# Substitutions in a minibinder against a Methylococcus DUF4189 protein

The starting design was a 64-residue minibinder that laid a long, acidic N-terminal loop and its first helix against a DUF4189 domain-containing protein from Methylococcus. All structures and outcomes here were computed, and none was measured.

Target sequence: MITFENRIFRAFIFSTTSMFCVAAHANGCPPGYYPTGGDQVGWHACAPMDGGINNEAENNEPEEPQTAQEVWEDRWGALATANGAMGQATSKRTKEEAEREAMADCKARAGSQACKLKTAYYNQCVALSWGSEGNVAARGPDLKEVEQRANEKCSASFSNCKIYYSSCSLPVRVR

Starting binder sequence: PPPYKNGDDAEGANGYDDDDDPEVIMHRIKKETVEYLKKNGASEQTIMIVITIFEIILAIIAAQ

Here is the predicted structure of the unmutated complex.
Amino acid sequence: MITFENRIFRAFIFSTTSMFCVAAHANGCPPGYYPTGGDQVGWHACAPMDGGINNEAENNEPEEPQTAQEVWEDRWGALATANGAMGQATSKRTKEEAEREAMADCKARAGSQACKLKTAYYNQCVALSWGSEGNVAARGPDLKEVEQRANEKCSASFSNCKIYYSSCSLPVRVR
Amino acid sequence: PPPYKNGDDAEGANGYDDDDDPEVIMHRIKKETVEYLKKNGASEQTIMIVITIFEIILAIIAAQ
Repeated sequence: MITFENRIFRAFIFSTTSMFCVAAHANGCPPGYYPTGGDQVGWHACAPMDGGINNEAENNEPEEPQTAQEVWEDRWGALATANGAMGQATSKRTKEEAEREAMADCKARAGSQACKLKTAYYNQCVALSWGSEGNVAARGPDLKEVEQRANEKCSASFSNCKIYYSSCSLPVRVR
Repeated sequence: PPPYKNGDDAEGANGYDDDDDPEVIMHRIKKETVEYLKKNGASEQTIMIVITIFEIILAIIAAQ
């Protein structure tokens, strides 16, 4: 029985693994583009590679057609903290909505402790480093740099600092 | 895409910067003071008194 179930289980896992490997291809950028800004997960932008290598071809790099004016909307995030609890929001249309959601998220986790807004940000990344005695947030365009800077600032004041949270709230193309 | 905002931009980044947080600043001063005292051979009793003073100051700041 166990051997039979293992045979069927292996066949099922093999098929599922194949589909999962295809899904795991998503690295955030399309072919011919490379990530900028972040080292990995979280926020980064995609930039075209040197054109002659993954080519587009034609030895020229035409501007996008101006008939398709890009319209971008700002996206807000916020952090709120209490002793031992954090709340966050990302991708909100307004600062007030982000702050309100971050406070609500913090309050849902904080029990009776008072939550306080930590920071609000838009079209950039945030990291929160948390030490034994307190925490520090940092913001900027490069998630990896922001994490490092949050840890550095935290370590200047506190002990045992570690990245507790990091994320990006990036602008959204709406046209 | 639109230009990214630096942390210095007032509207997206204002009012909540930990660099201005008095509690964070006072913790840094406490840490530096205690490290200085240890490096210069201060007694454990002296260090405990200094720590206690900083903890009182931090409690006052937290009550604001």

In the binder's loop, Pro1 and Pro2 rested on target Trp72, while Asp18 and Asp19 formed salt bridges with target Lys118 and Lys153. From the helix, binder Val24, His27, Arg28 and Lys31 gathered around target residues 155 to 158. Each trial applied its substitutions to the binder that was the best design so far.

## Trial 1: glutamate 11 to aspartate, aspartate 21 to glutamate

Predicted binding by this variant surpassed that of the starting design. Binder Glu21 reached target Lys118, plausibly through its extra methylene, while Asp11 only grazed target Lys95. As the binder shifted, its Asp18 released target Lys118 and its Asp17 paired with target Arg149. Both substitutions were carried forward.

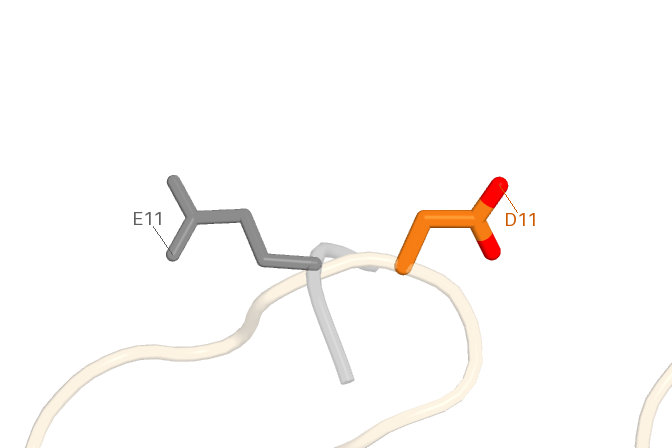
Glutamate 11 to aspartate, with no target residue near enough to draw; close-ups show old side chains in gray, new ones in orange and target residues in blue. Each close-up shows one of several predicted models, with close polar atoms joined by dashes; only those that persist from model to model count as bonds in the text.

## Trial 2: proline 2 to glycine, tyrosine 4 to histidine, glycine 12 to glutamate, lysine 31 to arginine

These substitutions greatly weakened the predicted interaction. Binder positions 2 and 4 lost their packing on target Trp72, Pro171 and Pro141. Binder Glu12 traded a backbone hydrogen bond to target Arg139 for a salt bridge with target Lys95, while Arg31 preserved the lysine's hydrogen bonds.

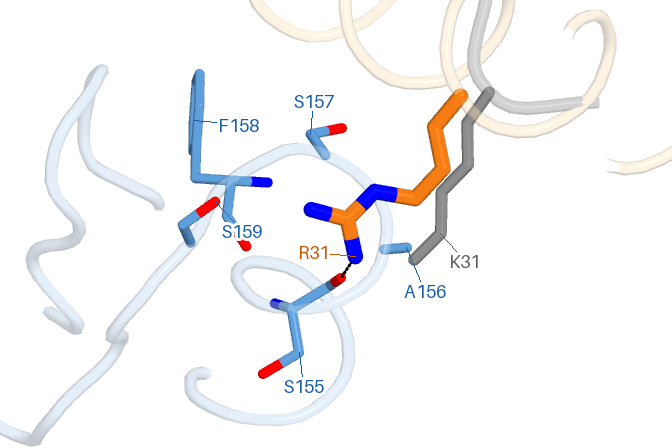
Lysine 31 to arginine, with target Ser155 to Ser159.

## Trial 3: tyrosine 4 to glutamine, tyrosine 16 to glycine, glutamate 32 to lysine

This set was expected to lower affinity. Binder Gln4 lost the tyrosine's packing on target Asn123, Pro141 and Leu170, whereas Gly16 retained the backbone hydrogen bond to target Arg139. Binder position 32 had no lasting contact either way, although added positive charge may have suited this basic surface poorly.

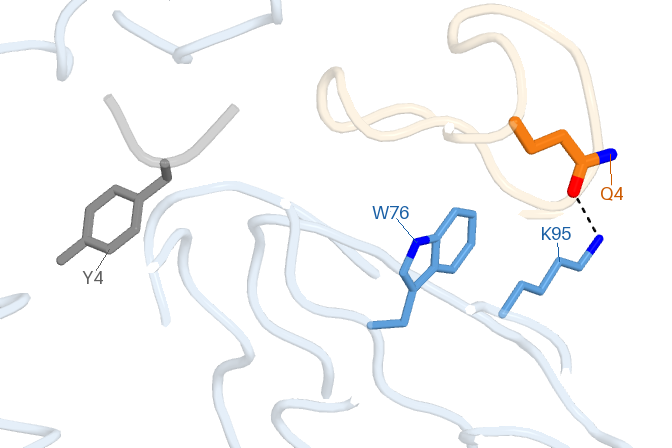
Tyrosine 4 to glutamine, with target Trp76 and Lys95.

## Trial 4: proline 2 to phenylalanine, tyrosine 4 to phenylalanine, glutamate 23 to isoleucine

Predicted binding stayed about level, and the substitutions were not kept. Binder Phe2 and Phe4 still lay against target Pro171 and Pro141, respectively, suggesting that other nonpolar rings could serve there. Binder position 23 remained off the interface.

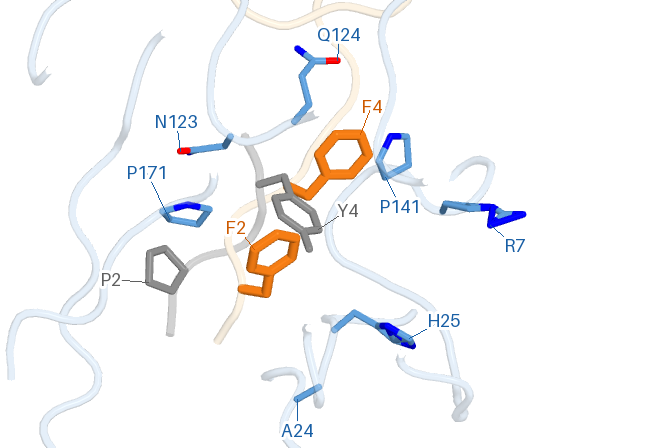
Tyrosine 4 and proline 2 to phenylalanine, with target residues including Gln124, Pro141 and Pro171.

## Trial 5: proline 1 to tyrosine, aspartates 9, 17 and 18 to asparagine

The computed verdict was reduced binding. Neutralizing binder positions 17 and 18 removed salt bridges with target Arg149, Lys153 and Arg139. The asparagines found hydrogen bonds and binder Asp8 took over both arginines, apparently without making up the loss. Binder Tyr1 only brushed target Trp72.

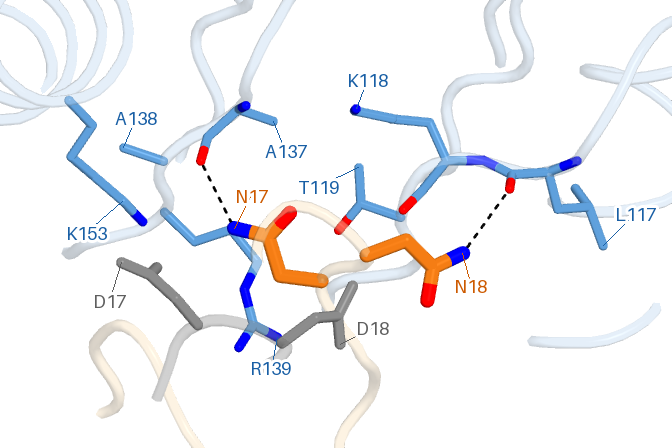
Aspartates 17 and 18 to asparagine, with target residues including Lys118, Arg139 and Lys153.

## Trial 6: tyrosine 16 to leucine, glutamate 21 to isoleucine, glutamate 23 to arginine, lysine 31 to glutamine

This variant showed a large loss of predicted affinity and could not be placed reliably on the target. Isoleucine could not reproduce binder Glu21's salt bridge with target Lys118, but the responsible substitution was not isolated.

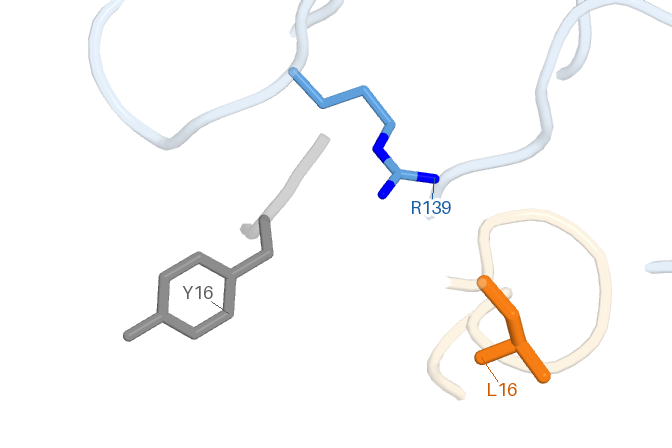
Tyrosine 16 to leucine, overlaid on the earlier pose with target Arg139.

## Trial 7: proline 2 to isoleucine, valine 24 to aspartate, lysine 31 to valine

Modelled binding fell far behind that of the best design so far, and no dependable arrangement emerged. Binder Val24 had nestled against target Val136 and Phe158, probably a poor site for a charge. Valine at binder position 31 also lacked the amine for bonding to the target backbone.

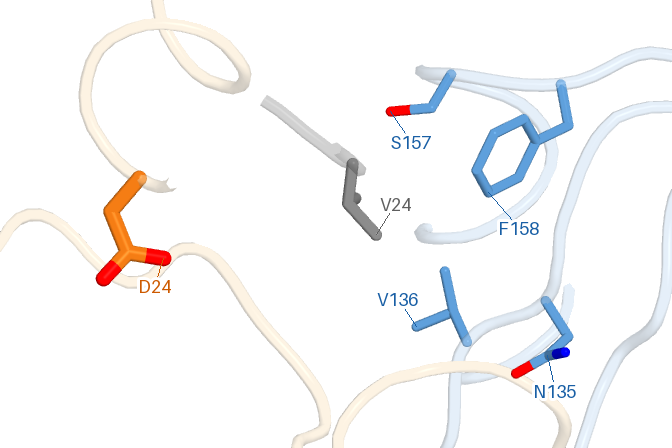
Valine 24 to aspartate, overlaid on the earlier pose with target Asn135, Val136, Ser157 and Phe158.

## Trial 8: tyrosine 4 to valine, asparagine 14 to histidine, glutamate 23 to tyrosine, histidine 27 to isoleucine

Together these sharply weakened the predicted interaction, leaving the binder's placement uncertain. Binder His27 had lain against target Glu133, Ser157 and Phe158, a partly polar site that isoleucine may have fitted badly. The packing of binder Tyr4 was also at stake.

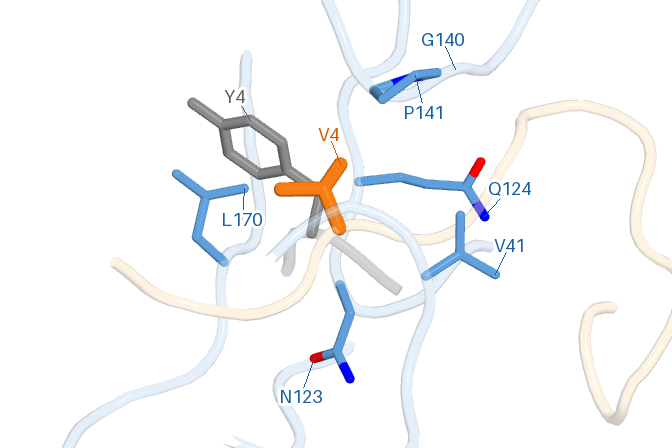
Tyrosine 4 to valine, with target residues including Asn123, Pro141 and Leu170.

## Trial 9: tyrosine 4 to glutamine, alanine 13 to proline, methionine 26 to isoleucine, glutamine 45 to glutamate

This combination was expected to raise affinity and was carried forward. Binder Pro13 settled on target Tyr122 and Asn123, perhaps stiffening the loop. Nearby, binder Asp9 gained contact with target Tyr122, Ala10 with Arg139, and Asp11 with Lys95. Binder Gln4 again lost the tyrosine's packing, which was evidently dispensable here. Binder positions 26 and 45 stayed clear of the target.

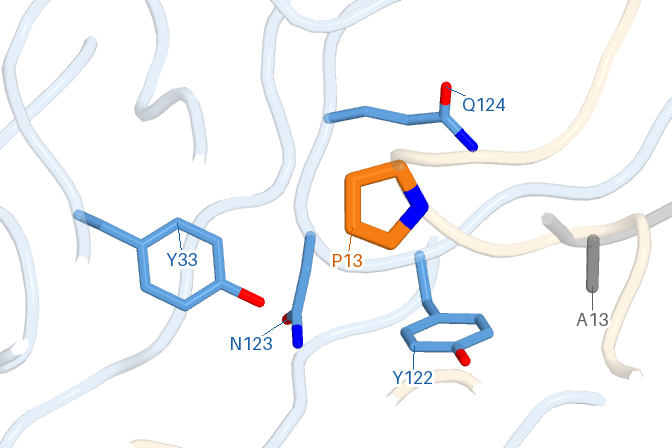
Alanine 13 to proline, with target Tyr33, Tyr122, Asn123 and Gln124.

## Trial 10: tyrosine 16 to tryptophan, isoleucine 51 to valine

Predicted binding went down. Binder Trp16 lost the backbone hydrogen bond to target Arg139, and Asp17 lost its salt bridge with target Lys153. The larger ring may have displaced the loop; binder position 51 lay outside the interface.

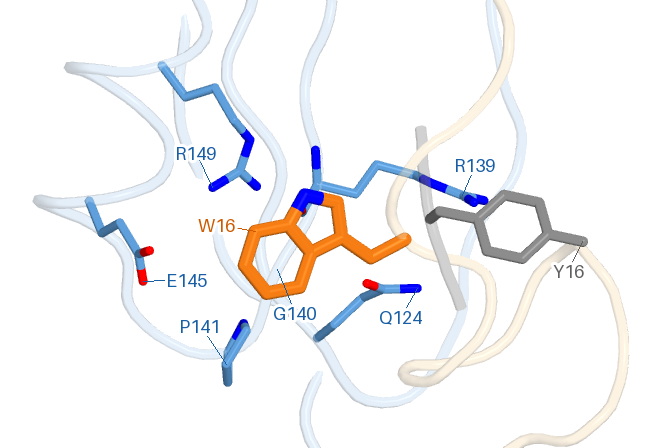
Tyrosine 16 to tryptophan, with target residues including Arg139, Pro141 and Arg149.

## Trial 11: proline 3 to alanine, asparagine 6 to glutamine, isoleucine 29 to methionine

The modelled verdict was essentially unchanged binding. None of these binder positions engaged the target steadily before or after, and the substitutions were not kept.

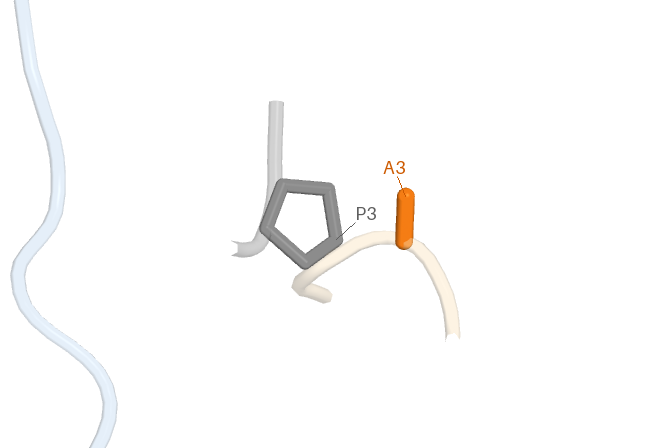
Proline 3 to alanine, with no target residue near enough to draw.

## Trial 12: tyrosine 16 to phenylalanine, glutamate 21 to aspartate, glutamate 55 to serine

This variant lost predicted affinity. The shorter binder Asp21 no longer formed a salt bridge with target Lys118, the likeliest cause. Binder Phe16 kept its backbone hydrogen bond, and position 55 remained away from the target.

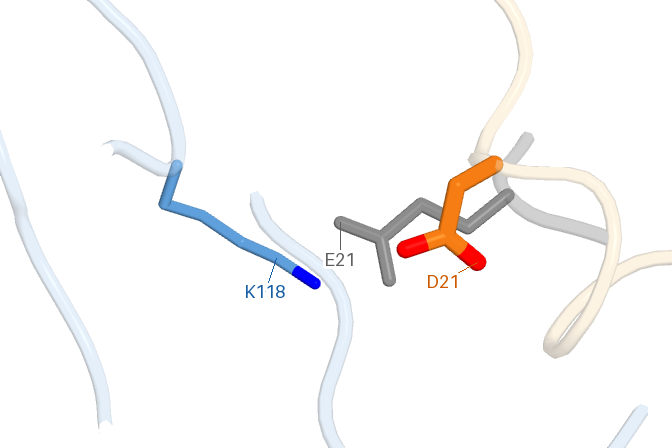
Glutamate 21 to aspartate, with target Lys118.

## Trial 13: proline 1 to tyrosine, glutamine 4 to arginine, aspartate 11 to proline, glutamate 55 to aspartate

Computed binding trailed the best design so far by a wide margin. Binder Asp11 had bridged target Lys95 and Arg139 and paired with the backbone of target Tyr122. Proline, lacking both the charge and a backbone NH, did neither. New packing of binder Tyr1 on target Trp72 and Pro171 apparently could not compensate.

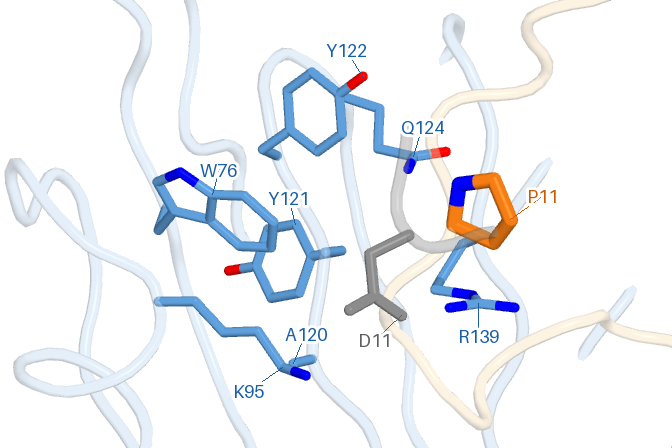
Aspartate 11 to proline, with target residues including Lys95, Tyr122 and Arg139.

## Trial 14: proline 1 to phenylalanine, glycine 12 to glutamine

This pair weakened the predicted interaction. Binder Gln12 lost glycine's backbone hydrogen bond to target Gln124, and its neighbors Ala10 and Asp11 lost backbone bonds too, suggesting that a side chain disturbed this stretch. Binder Phe1 only skimmed target Trp72.

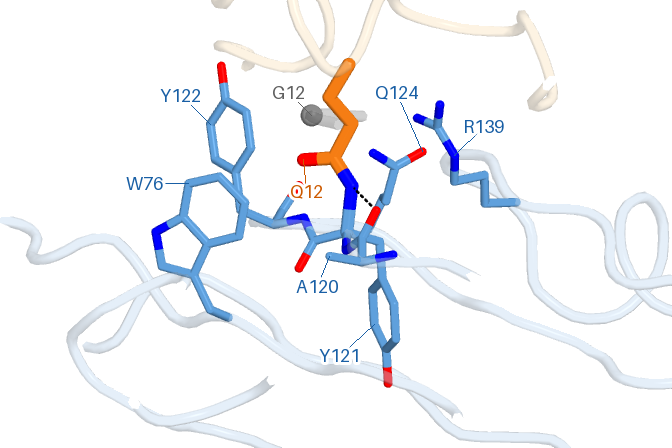
Glycine 12 to glutamine, with target residues including Tyr122, Gln124 and Arg139.

## Trial 15: glutamate 21 to aspartate, lysine 31 to arginine, methionine 48 to glutamate

These substitutions were expected to lower affinity severely. Binder Asp21 again fell short of bridging target Lys118, though Asp18 stepped in. Binder Arg31 bonded to target Ser159 instead of the Ser155 and Phe158 backbone. Binder Glu48 made no lasting target contact, but might have unsettled the fold.

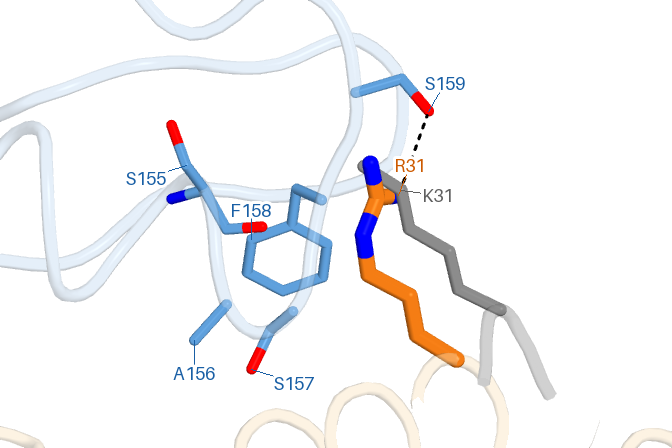
Lysine 31 to arginine, with target Ser155 to Ser159.

## Trial 16: aspartate 9 to valine, glycine 12 to alanine, asparagine 14 to glutamine

Modelled binding declined. Binder Val9 lost the hydrogen bond to target Tyr122, Ala12 lost that to target Gln124, and Gln14 offered only a glancing contact. Binder Asp11 also came away from target Tyr122, suggesting that this segment's contacts depended on one another.

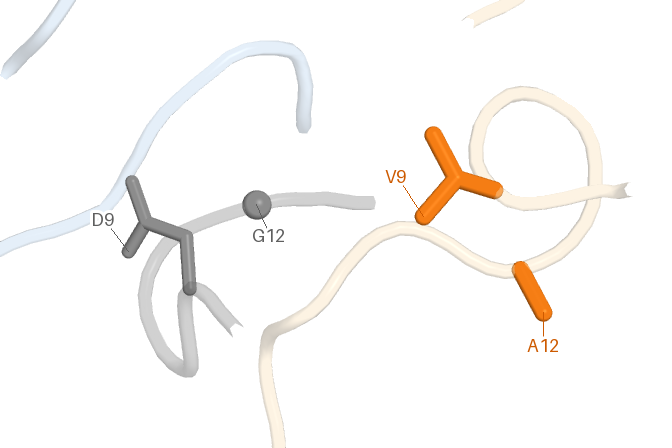
Aspartate 9 to valine and glycine 12 to alanine, with no target residue near enough to draw.

## Trial 17: proline 3 to alanine, tyrosine 16 to glycine, aspartate 19 to proline

The predicted verdict was improved binding, and all three were kept. Binder Gly16 preserved the backbone hydrogen bond to target Arg139, while positions 3 and 19 had no steady partners. The binder shifted, but its contacts did not explain the gain.

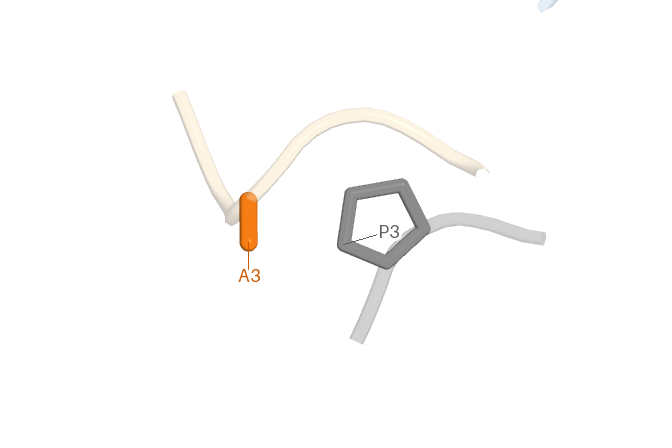
Proline 3 to alanine, with no target residue near enough to draw.

## The resulting design

The best design overall combined the substitutions of trials 1, 9 and 17. Its interface was confidently modelled, and its predicted binding far exceeded that of the start.

Final binder sequence: PPAQKNGDDADGPNGGDDPDEPEVIIHRIKKETVEYLKKNGASEETIMIVITIFEIILAIIAAQ

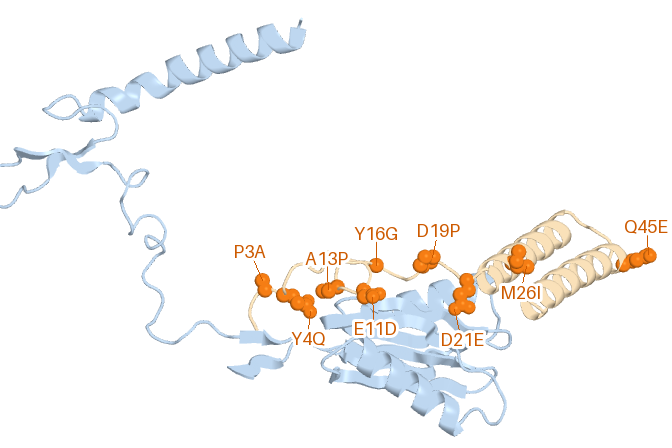
The final complex, with the target pale blue, the binder pale orange and substituted side chains as orange spheres.

## What the predictions favored

Because substitutions came in groups, these preferences were inferred. The predictions favored an acidic loop matched to the target's basic residues: binder Asp11 to Lys95 and Arg139, Asp17 to Arg149 and Lys153, Asp18 to Arg139, Asp20 to Lys153, and the longer Glu21 to Lys118. Binder Asp9, Gly12 and Pro13 fitted along target Tyr122 to Gln124, while position 16 needed no side chain for its backbone bond.

On the helix, the predictions favored nonpolar binder Val24 against target Val136 and Phe158, His27 and Arg28 beside target Ser157, and Lys31 donating hydrogen bonds to the target backbone. They argued against neutralizing the loop's contacting acids, proline at binder position 11, any side chain tried at 12, tryptophan at 16, a shorter acid at 21, and replacing Val24, His27 or Lys31.